The target was the flagellar protein FlgN from Clostridium.

Target sequence: MNNKLNDILIKEKQAIGEVLNLLEQQYNLIVKDDALGLESIISNIEKSNKEIAIVEMERRKITKGRSMKEVIDEYKDKELEKNYDDCIMLLEETKMQKDSNSILLKQALNYTNAMINMLKPQDKGAINTYNSYGKIRR

Starting binder: DDEEFEEGIKEAEKLIEKAKKKLKEARDDDDGDEATVRFYIILYLLGALFILSSIIELYESDDDDDDD

The two are predicted to dock like this:
Amino acid sequence: MNNKLNDILIKEKQAIGEVLNLLEQQYNLIVKDDALGLESIISNIEKSNKEIAIVEMERRKITKGRSMKEVIDEYKDKELEKNYDDCIMLLEETKMQKDSNSILLKQALNYTNAMINMLKPQDKGAINTYNSYGKIRR
Amino acid sequence: DDEEFEEGIKEAEKLIEKAKKKLKEARDDDDGDEATVRFYIILYLLGALFILSSIIELYESDDDDDDD
Repeated sequence: MNNKLNDILIKEKQAIGEVLNLLEQQYNLIVKDDALGLESIISNIEKSNKEIAIVEMERRKITKGRSMKEVIDEYKDKELEKNYDDCIMLLEETKMQKDSNSILLKQALNYTNAMINMLKPQDKGAINTYNSYGKIRR
Repeated sequence: DDEEFEEGIKEAEKLIEKAKKKLKEARDDDDGDEATVRFYIILYLLGALFILSSIIELYESDDDDDDD
């Protein structure tokens, strides 16, 4: 039926779908090593995360601490069940993409941190060995 | 549950604000160091994914499957 909870689940499905789309874009940008592209989507990802959190808090106010399985069983609403199942399916896809992106970003972070440590002199007099491996001994 | 979810969101937003500040500092200092800018872009994105991970975990805990 057209209850408030169905409307919220539809909004949640849309929000999860949007973040999944952004994560797929993020994945491609990571693989391409496109730092400017990655920067260009930061605010969109941030907004999508906030949207999901807002809609999830709205849902929880309506369910008042009951699980969605309990609410679906109580209402016996086929449309409600389908909308929730759609959200779960999208959430699982999003989790898989997020996990993949996180692994790649952590590797990129470690690599970039190593580059920073190599490029920045820590003490201009004391730590020249890396930059001048063959030069200092000469 | 709801308190835990809101606390996780607040903590993650704090991490994001820190990363955003560091990214601006790296740029405003006329750093010119692409590696430093890249580092904070990636850190910012990891913060955003941490928020998403917290949201997903809370969403999944709503199913109340813990009690085997």

Every structure and binding outcome described here was computed rather than measured.

## Step 1: F5->A

Binder F5, in the first helix, only grazed target M57. With F5->A, predicted binding stayed about level, and the parent was retained. Alanine made no lasting target contact, and binder I51 lost its packing against target N49. The ring apparently contributed little.

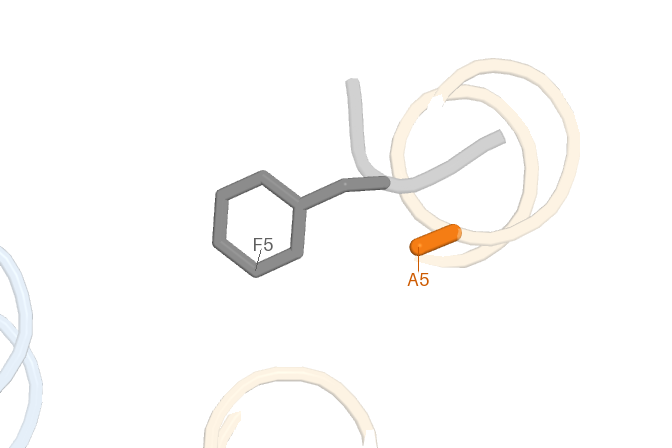
F5->A is shown with the old binder laid onto the new pose, old side chain gray and new orange; target residues, blue in close-ups, are too distant to appear. In every panel, a dashed line is a polar contact in that particular model; a bond that most other predictions lack is treated as absent in the text.

## Step 2: F39->Y + L52->A

In the binder's second helix, F39 lay against target L109, N113 and I116, and L52 against target V19, L23, N49 and K98. There was reason to expect much weaker binding from F39->Y + L52->A, and the pair was discarded. No reliable bound structure emerged. Alanine may have left a hydrophobic cavity, but tyrosine's added hydroxyl could also have mattered.

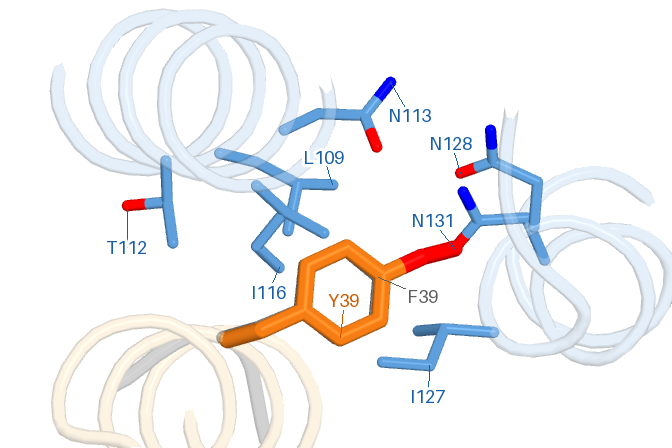
F39->Y is shown with target residues including L109, N113 and I116.

## Step 3: I9->V + L52->E

Binder I9, in the first helix, had no persistent target contact, whereas L52 reached the patch around target V19 and L23. I9->V + L52->E was modelled as strongly affinity-reducing and was dropped. The binder could not be placed with confidence. Burying a carboxylate among nonpolar groups was a plausible cost, though neither change was tested alone.

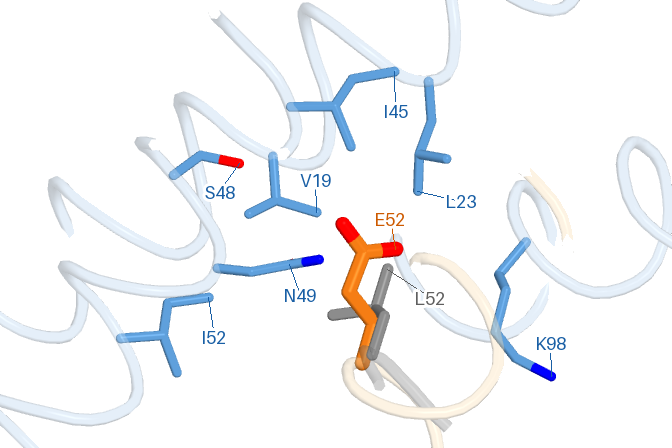
L52->E is shown near target V19, L23, N49 and K98.

## Step 4: I42->P + L52->Y

Binder I42, in the second helix, touched target L105, A108 and L109, while L52 met the target's V19 and L23 patch. Under I42->P + L52->Y, interaction was predicted to be heavily disfavored, so the parent stood. The bound arrangement was uncertain. Proline, lacking a backbone hydrogen-bond donor, may have disrupted the helix, and tyrosine may have crowded the patch.

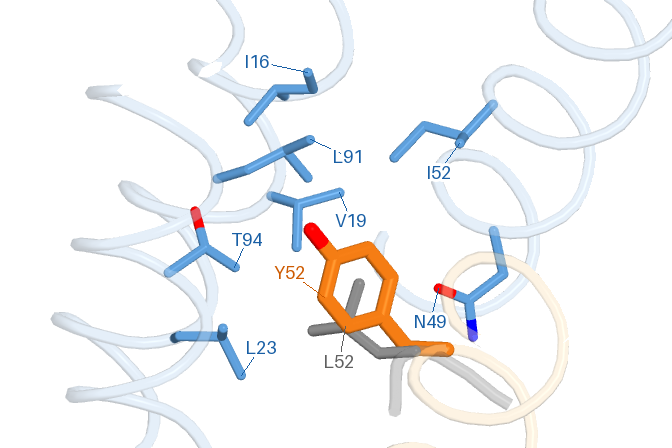
L52->Y is shown among target I16, V19, L23 and L91.

## Step 5: L49->R

Binder L49, midway along the second helix, nestled against target K98, N101, S102 and L105. L49->R likely disfavored complex formation severely and was rejected. No dependable contacts could be assigned. Arginine would have brought a long, positive side chain near target K98, so both size and charge may have hurt.

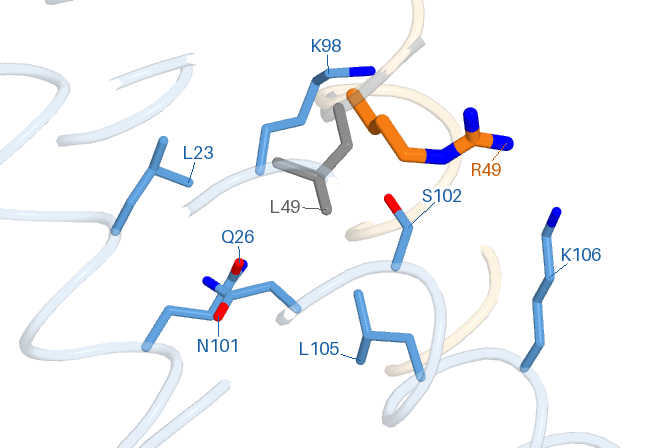
L49->R is shown with target K98, N101, S102 and L105.

## Step 6: L46->Y + L52->N

Binder L46, in the second helix, contacted target L105, K106 and L109, and L52 lay by target V19 and L23. With L46->Y + L52->N, predicted binding fell steeply, and both changes were dropped. No convincing complex was obtained. Either the bulky ring or the polar amide could have spoiled packing that leucine supplied.

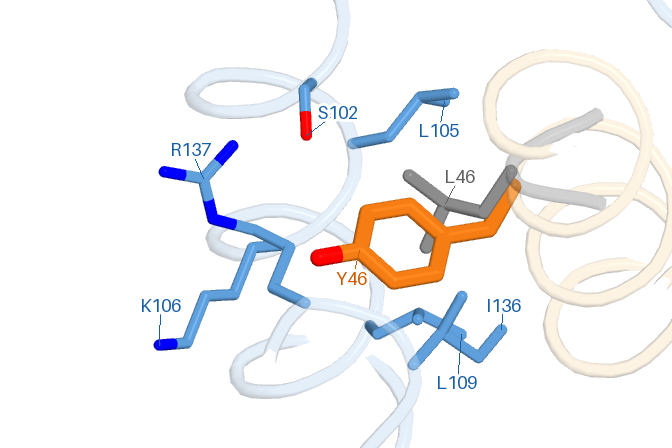
L46->Y is shown beside target S102, L105, K106 and L109.

## Step 7: I42->W

Binder I42 rested on target L105, A108 and L109. There was reason to expect I42->W to weaken binding, and isoleucine stayed. Tryptophan kept those partners, reached target L38 and T112, and hydrogen-bonded to T112. However, binder R38 lost its packing with T112, and binder I41 with target E39. The large ring seemed to gain contacts at its neighbors' expense.

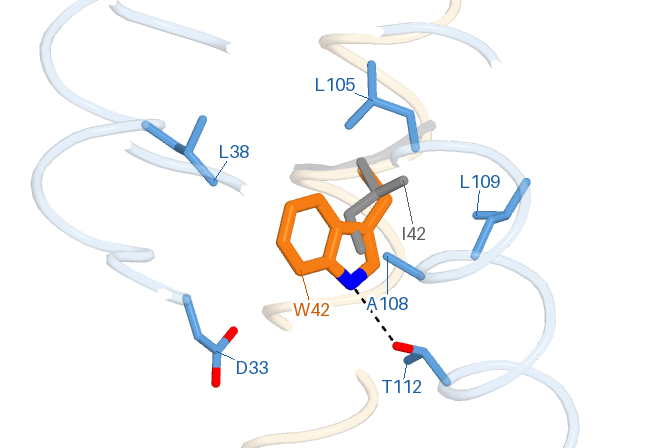
I42->W is shown with target L38, L105, A108, L109 and T112.

## Step 8: F39->S

Binder F39 covered target L109, N113 and I116. F39->S was computed to be affinity-reducing and was not kept. Serine hydrogen-bonded to N113 but gave up the ring's packing. The polar contact probably could not compensate for uncovering hydrophobic surface.

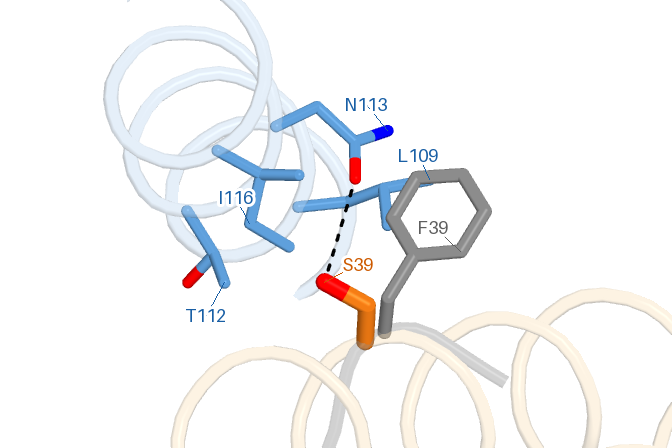
F39->S is shown against target L109, T112, N113 and I116.

## Step 9: I41->N + I56->W

On the binder's second helix, I41 touched target A35, L38 and E39, and I56 touched target L91 and K95. Under I41->N + I56->W, interaction was expected to be greatly disfavored, and the parent remained. The binder's placement was unreliable. Lost hydrophobicity at position 41, excess bulk at 56, or both could have been responsible.

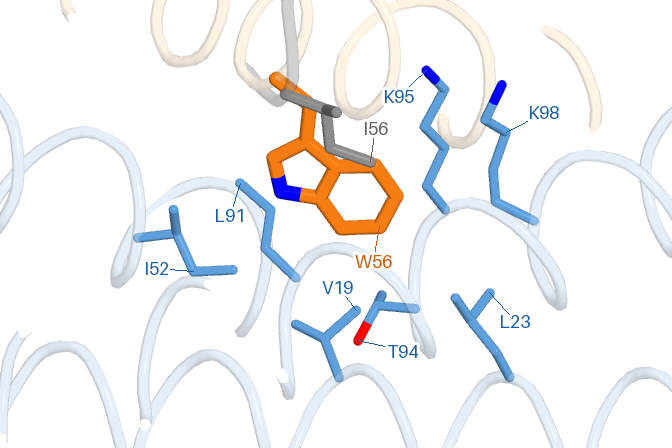
I56->W is shown near target L91, T94, K95 and K98.

## Step 10: R38->K

Binder R38, early in the second helix, formed a salt bridge with target D33 and leaned on target T112. R38->K likely favored complex formation, and this variant became the parent. Lysine preserved both interactions and added packing against target A35. Its slimmer tip may have fitted more easily while supplying the same charge.

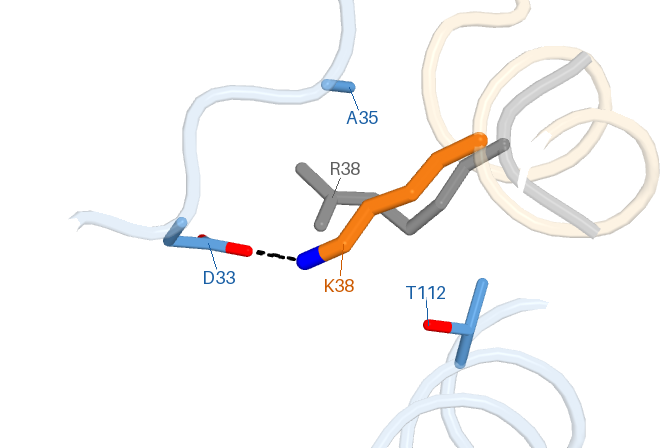
R38->K is shown with target D33, A35 and T112.

## Step 11: I56->W

Binder I56, adjoining target L91 and K95, was now changed alone. With I56->W, predicted binding dropped sharply, and the change was rejected. Again no trustworthy complex emerged. Tryptophan, probably too large for this site, could therefore have accounted for step 9, leaving the effect of I41->N unknown.

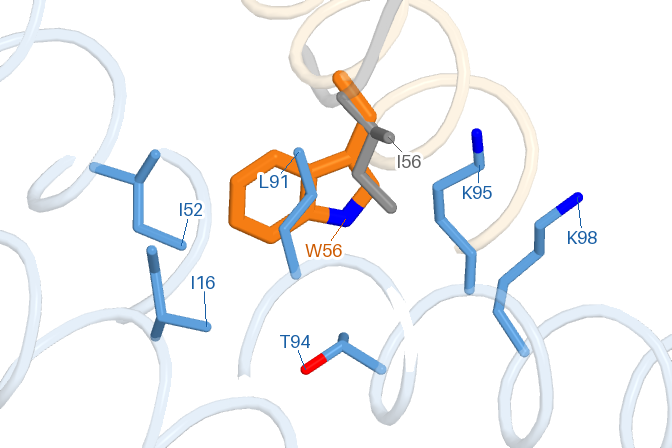
I56->W is shown among target I16, I52, L91 and K95.

## Step 12: D62->G

In this parent, binder D62, at the end of the second helix, lay against target R60 and formed a salt bridge with it. D62->G was expected to make binding neither stronger nor weaker and was not adopted here. Glycine merely brushed target R66 and S67, suggesting that the peripheral salt bridge was worth little.

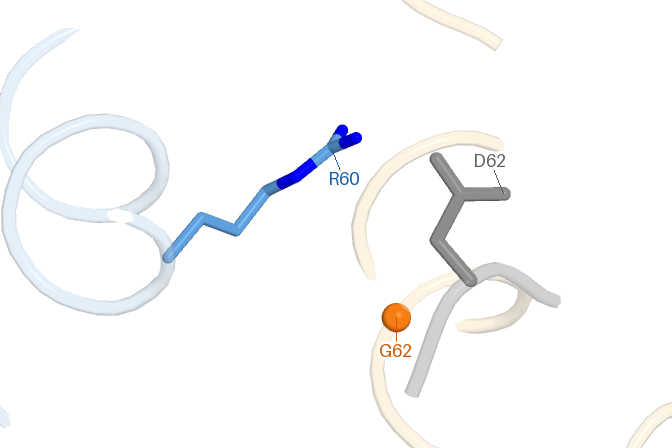
D62->G is shown beside target R60.

## Step 13: D30->Q + Y44->L

Binder D30, in a loop, skimmed target K120. Binder Y44, in the second helix, touched target I42 and E46 and hydrogen-bonded to E46. D30->Q + Y44->L was modelled as roughly affinity-neutral, so the parent was kept. Glutamine found no stable partner, and leucine retained only target I42. A new salt bridge from binder K20 to target E46 may have offset the lost hydrogen bond.

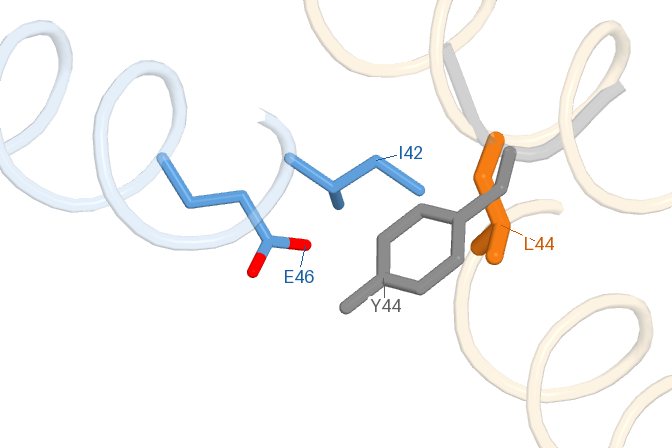
Y44->L is shown with target I42 and E46.

## Step 14: L45->V + L52->W

Binder L45, in the second helix, met target L38, I42 and L105, while L52 met target V19, L23, N49 and K98. Under L45->V + L52->W, interaction was predicted to be disfavored, and neither change survived.

Valine kept the same partners, whereas tryptophan exchanged target L23 for I52. Binder I41 and Y44 lost packing with target L38 and E46, respectively, and binder A48 lost its backbone hydrogen bond to target N49. These scattered losses suggested a shifted helix, attributable to either change.

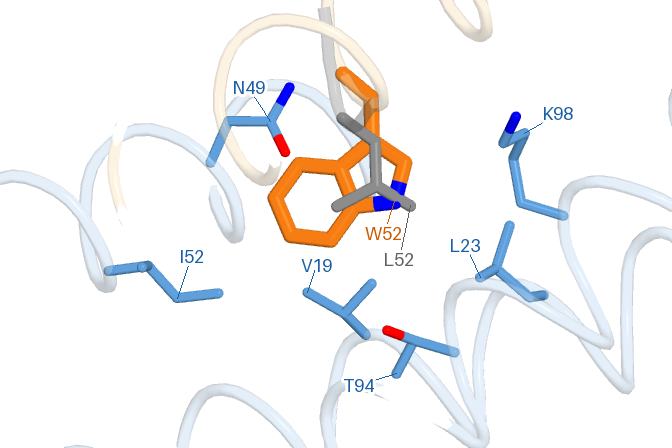
L52->W is shown among target V19, L23, N49, I52 and K98.

## Step 15: I56->E

Binder I56 offered a nonpolar surface to target L91 and K95. I56->E likely disfavored complex formation strongly and was discarded. Glutamate still touched both and formed a salt bridge with target K98, but binder L52 lost contact with target L23. The ion pair probably failed to repay that loss and the cost of stripping water from a carboxylate.

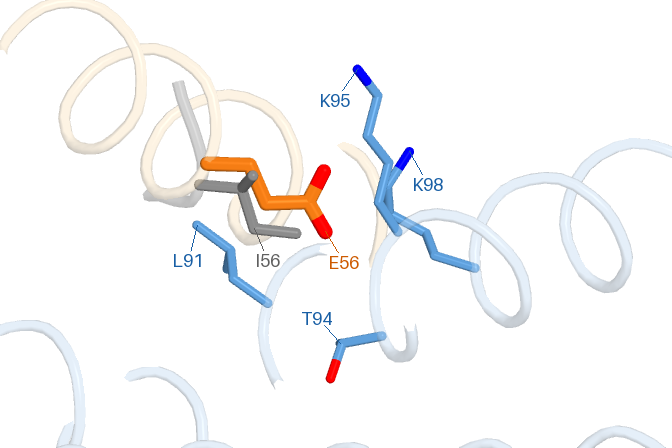
I56->E is shown with target L91, T94, K95 and K98.

## Step 16: R27->K

Binder R27, in the first helix, formed a salt bridge with target E39. With R27->K, predicted binding held roughly steady, and arginine was retained. Lysine made the same bridge, so either positive side chain appeared adequate.

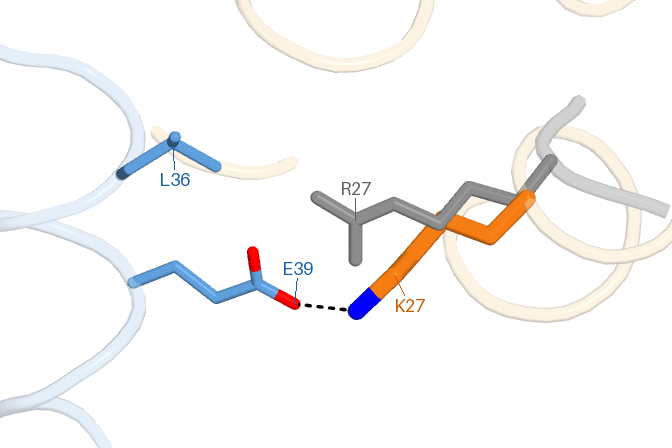
R27->K is shown near target L36 and E39.

## Step 17: L45->H

Binder L45 sat among the target's hydrophobic L38, I42 and L105. There was reason to expect stronger binding from L45->H, which joined R38->K in the parent.

Histidine kept those contacts, added packing with target Q26 and I41, and hydrogen-bonded to Q26 and the backbone of target L38. Binder L49 also gained packing against target L105. Polar atoms are costly to bury without partners, but this ring apparently found partners while still filling leucine's space.

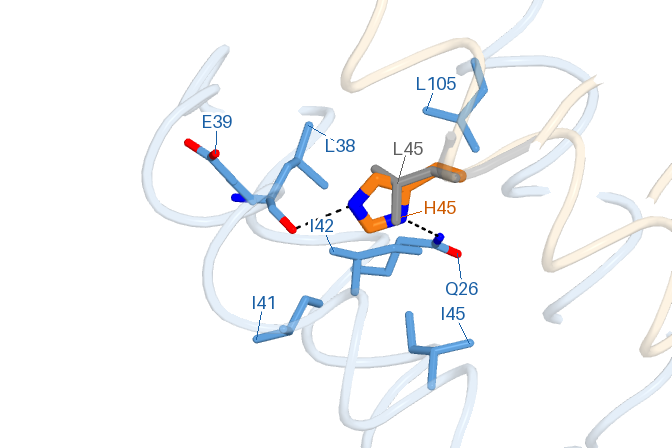
L45->H is shown with target Q26, L38, I41, I42 and L105.

## Step 18: I42->L + D62->G

Binder I42 contacted target L105, A108 and L109. In this parent, binder D62 formed a salt bridge with target R59 and a hydrogen bond to the backbone of target M68. I42->L + D62->G was computed to be affinity-enhancing, and both changes were kept.

Leucine had the same partners as isoleucine, glycine only grazed target R60, and binder Y59 lost its packing with target Y84. These contacts did not explain the gain. The neutral result of step 12 hinted that leucine mattered, perhaps through its greater helix propensity, but that test used a different parent.

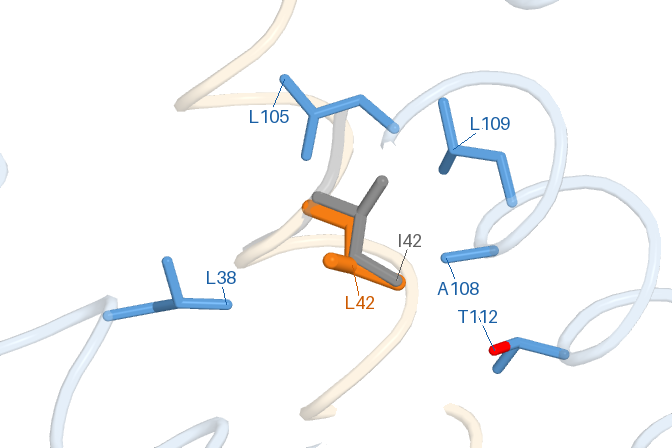
I42->L is shown with target L38, L105, A108, L109 and T112.

## What the predictions favored

The best design carried R38->K + I42->L + L45->H + D62->G. Its interface was modelled with confidence, and its predicted binding was far better than that of the starting binder.

Final binder: DDEEFEEGIKEAEKLIEKAKKKLKEARDDDDGDEATVKFYILLYHLGALFILSSIIELYESGDDDDDD

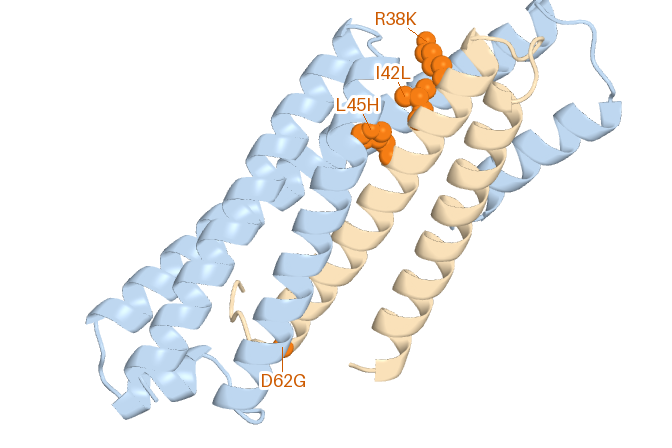
The final complex is shown with the target pale blue, the binder pale orange and side chains that differ from the start as orange spheres.

The predictions favored a largely hydrophobic face on the binder's second helix, with closely fitted side chains. Aromatic F39 covered target L109 and I116, while the medium-sized aliphatic residues L42, L49 and I56 met target A108, L105 and L91, respectively. Binder L52 also appeared worth preserving against target V19 and L23, although its replacements, all in poorer variants, were never tested alone.

Polar groups were favored where they found partners without sacrificing packing, as binder H45 did with target Q26 and the L38 backbone, and binder K38 with target D33. Binder positions 5, 27, 30, 44 and 62 tolerated the changes tried.

The predictions argued against tryptophan at binder position 42 or 56, serine at 39, arginine at 49 and glutamate at 56. Proline within the helix was suspect too, though never isolated. On this target, a new hydrogen bond or salt bridge appeared to be a poor trade whenever it cost central hydrophobic packing.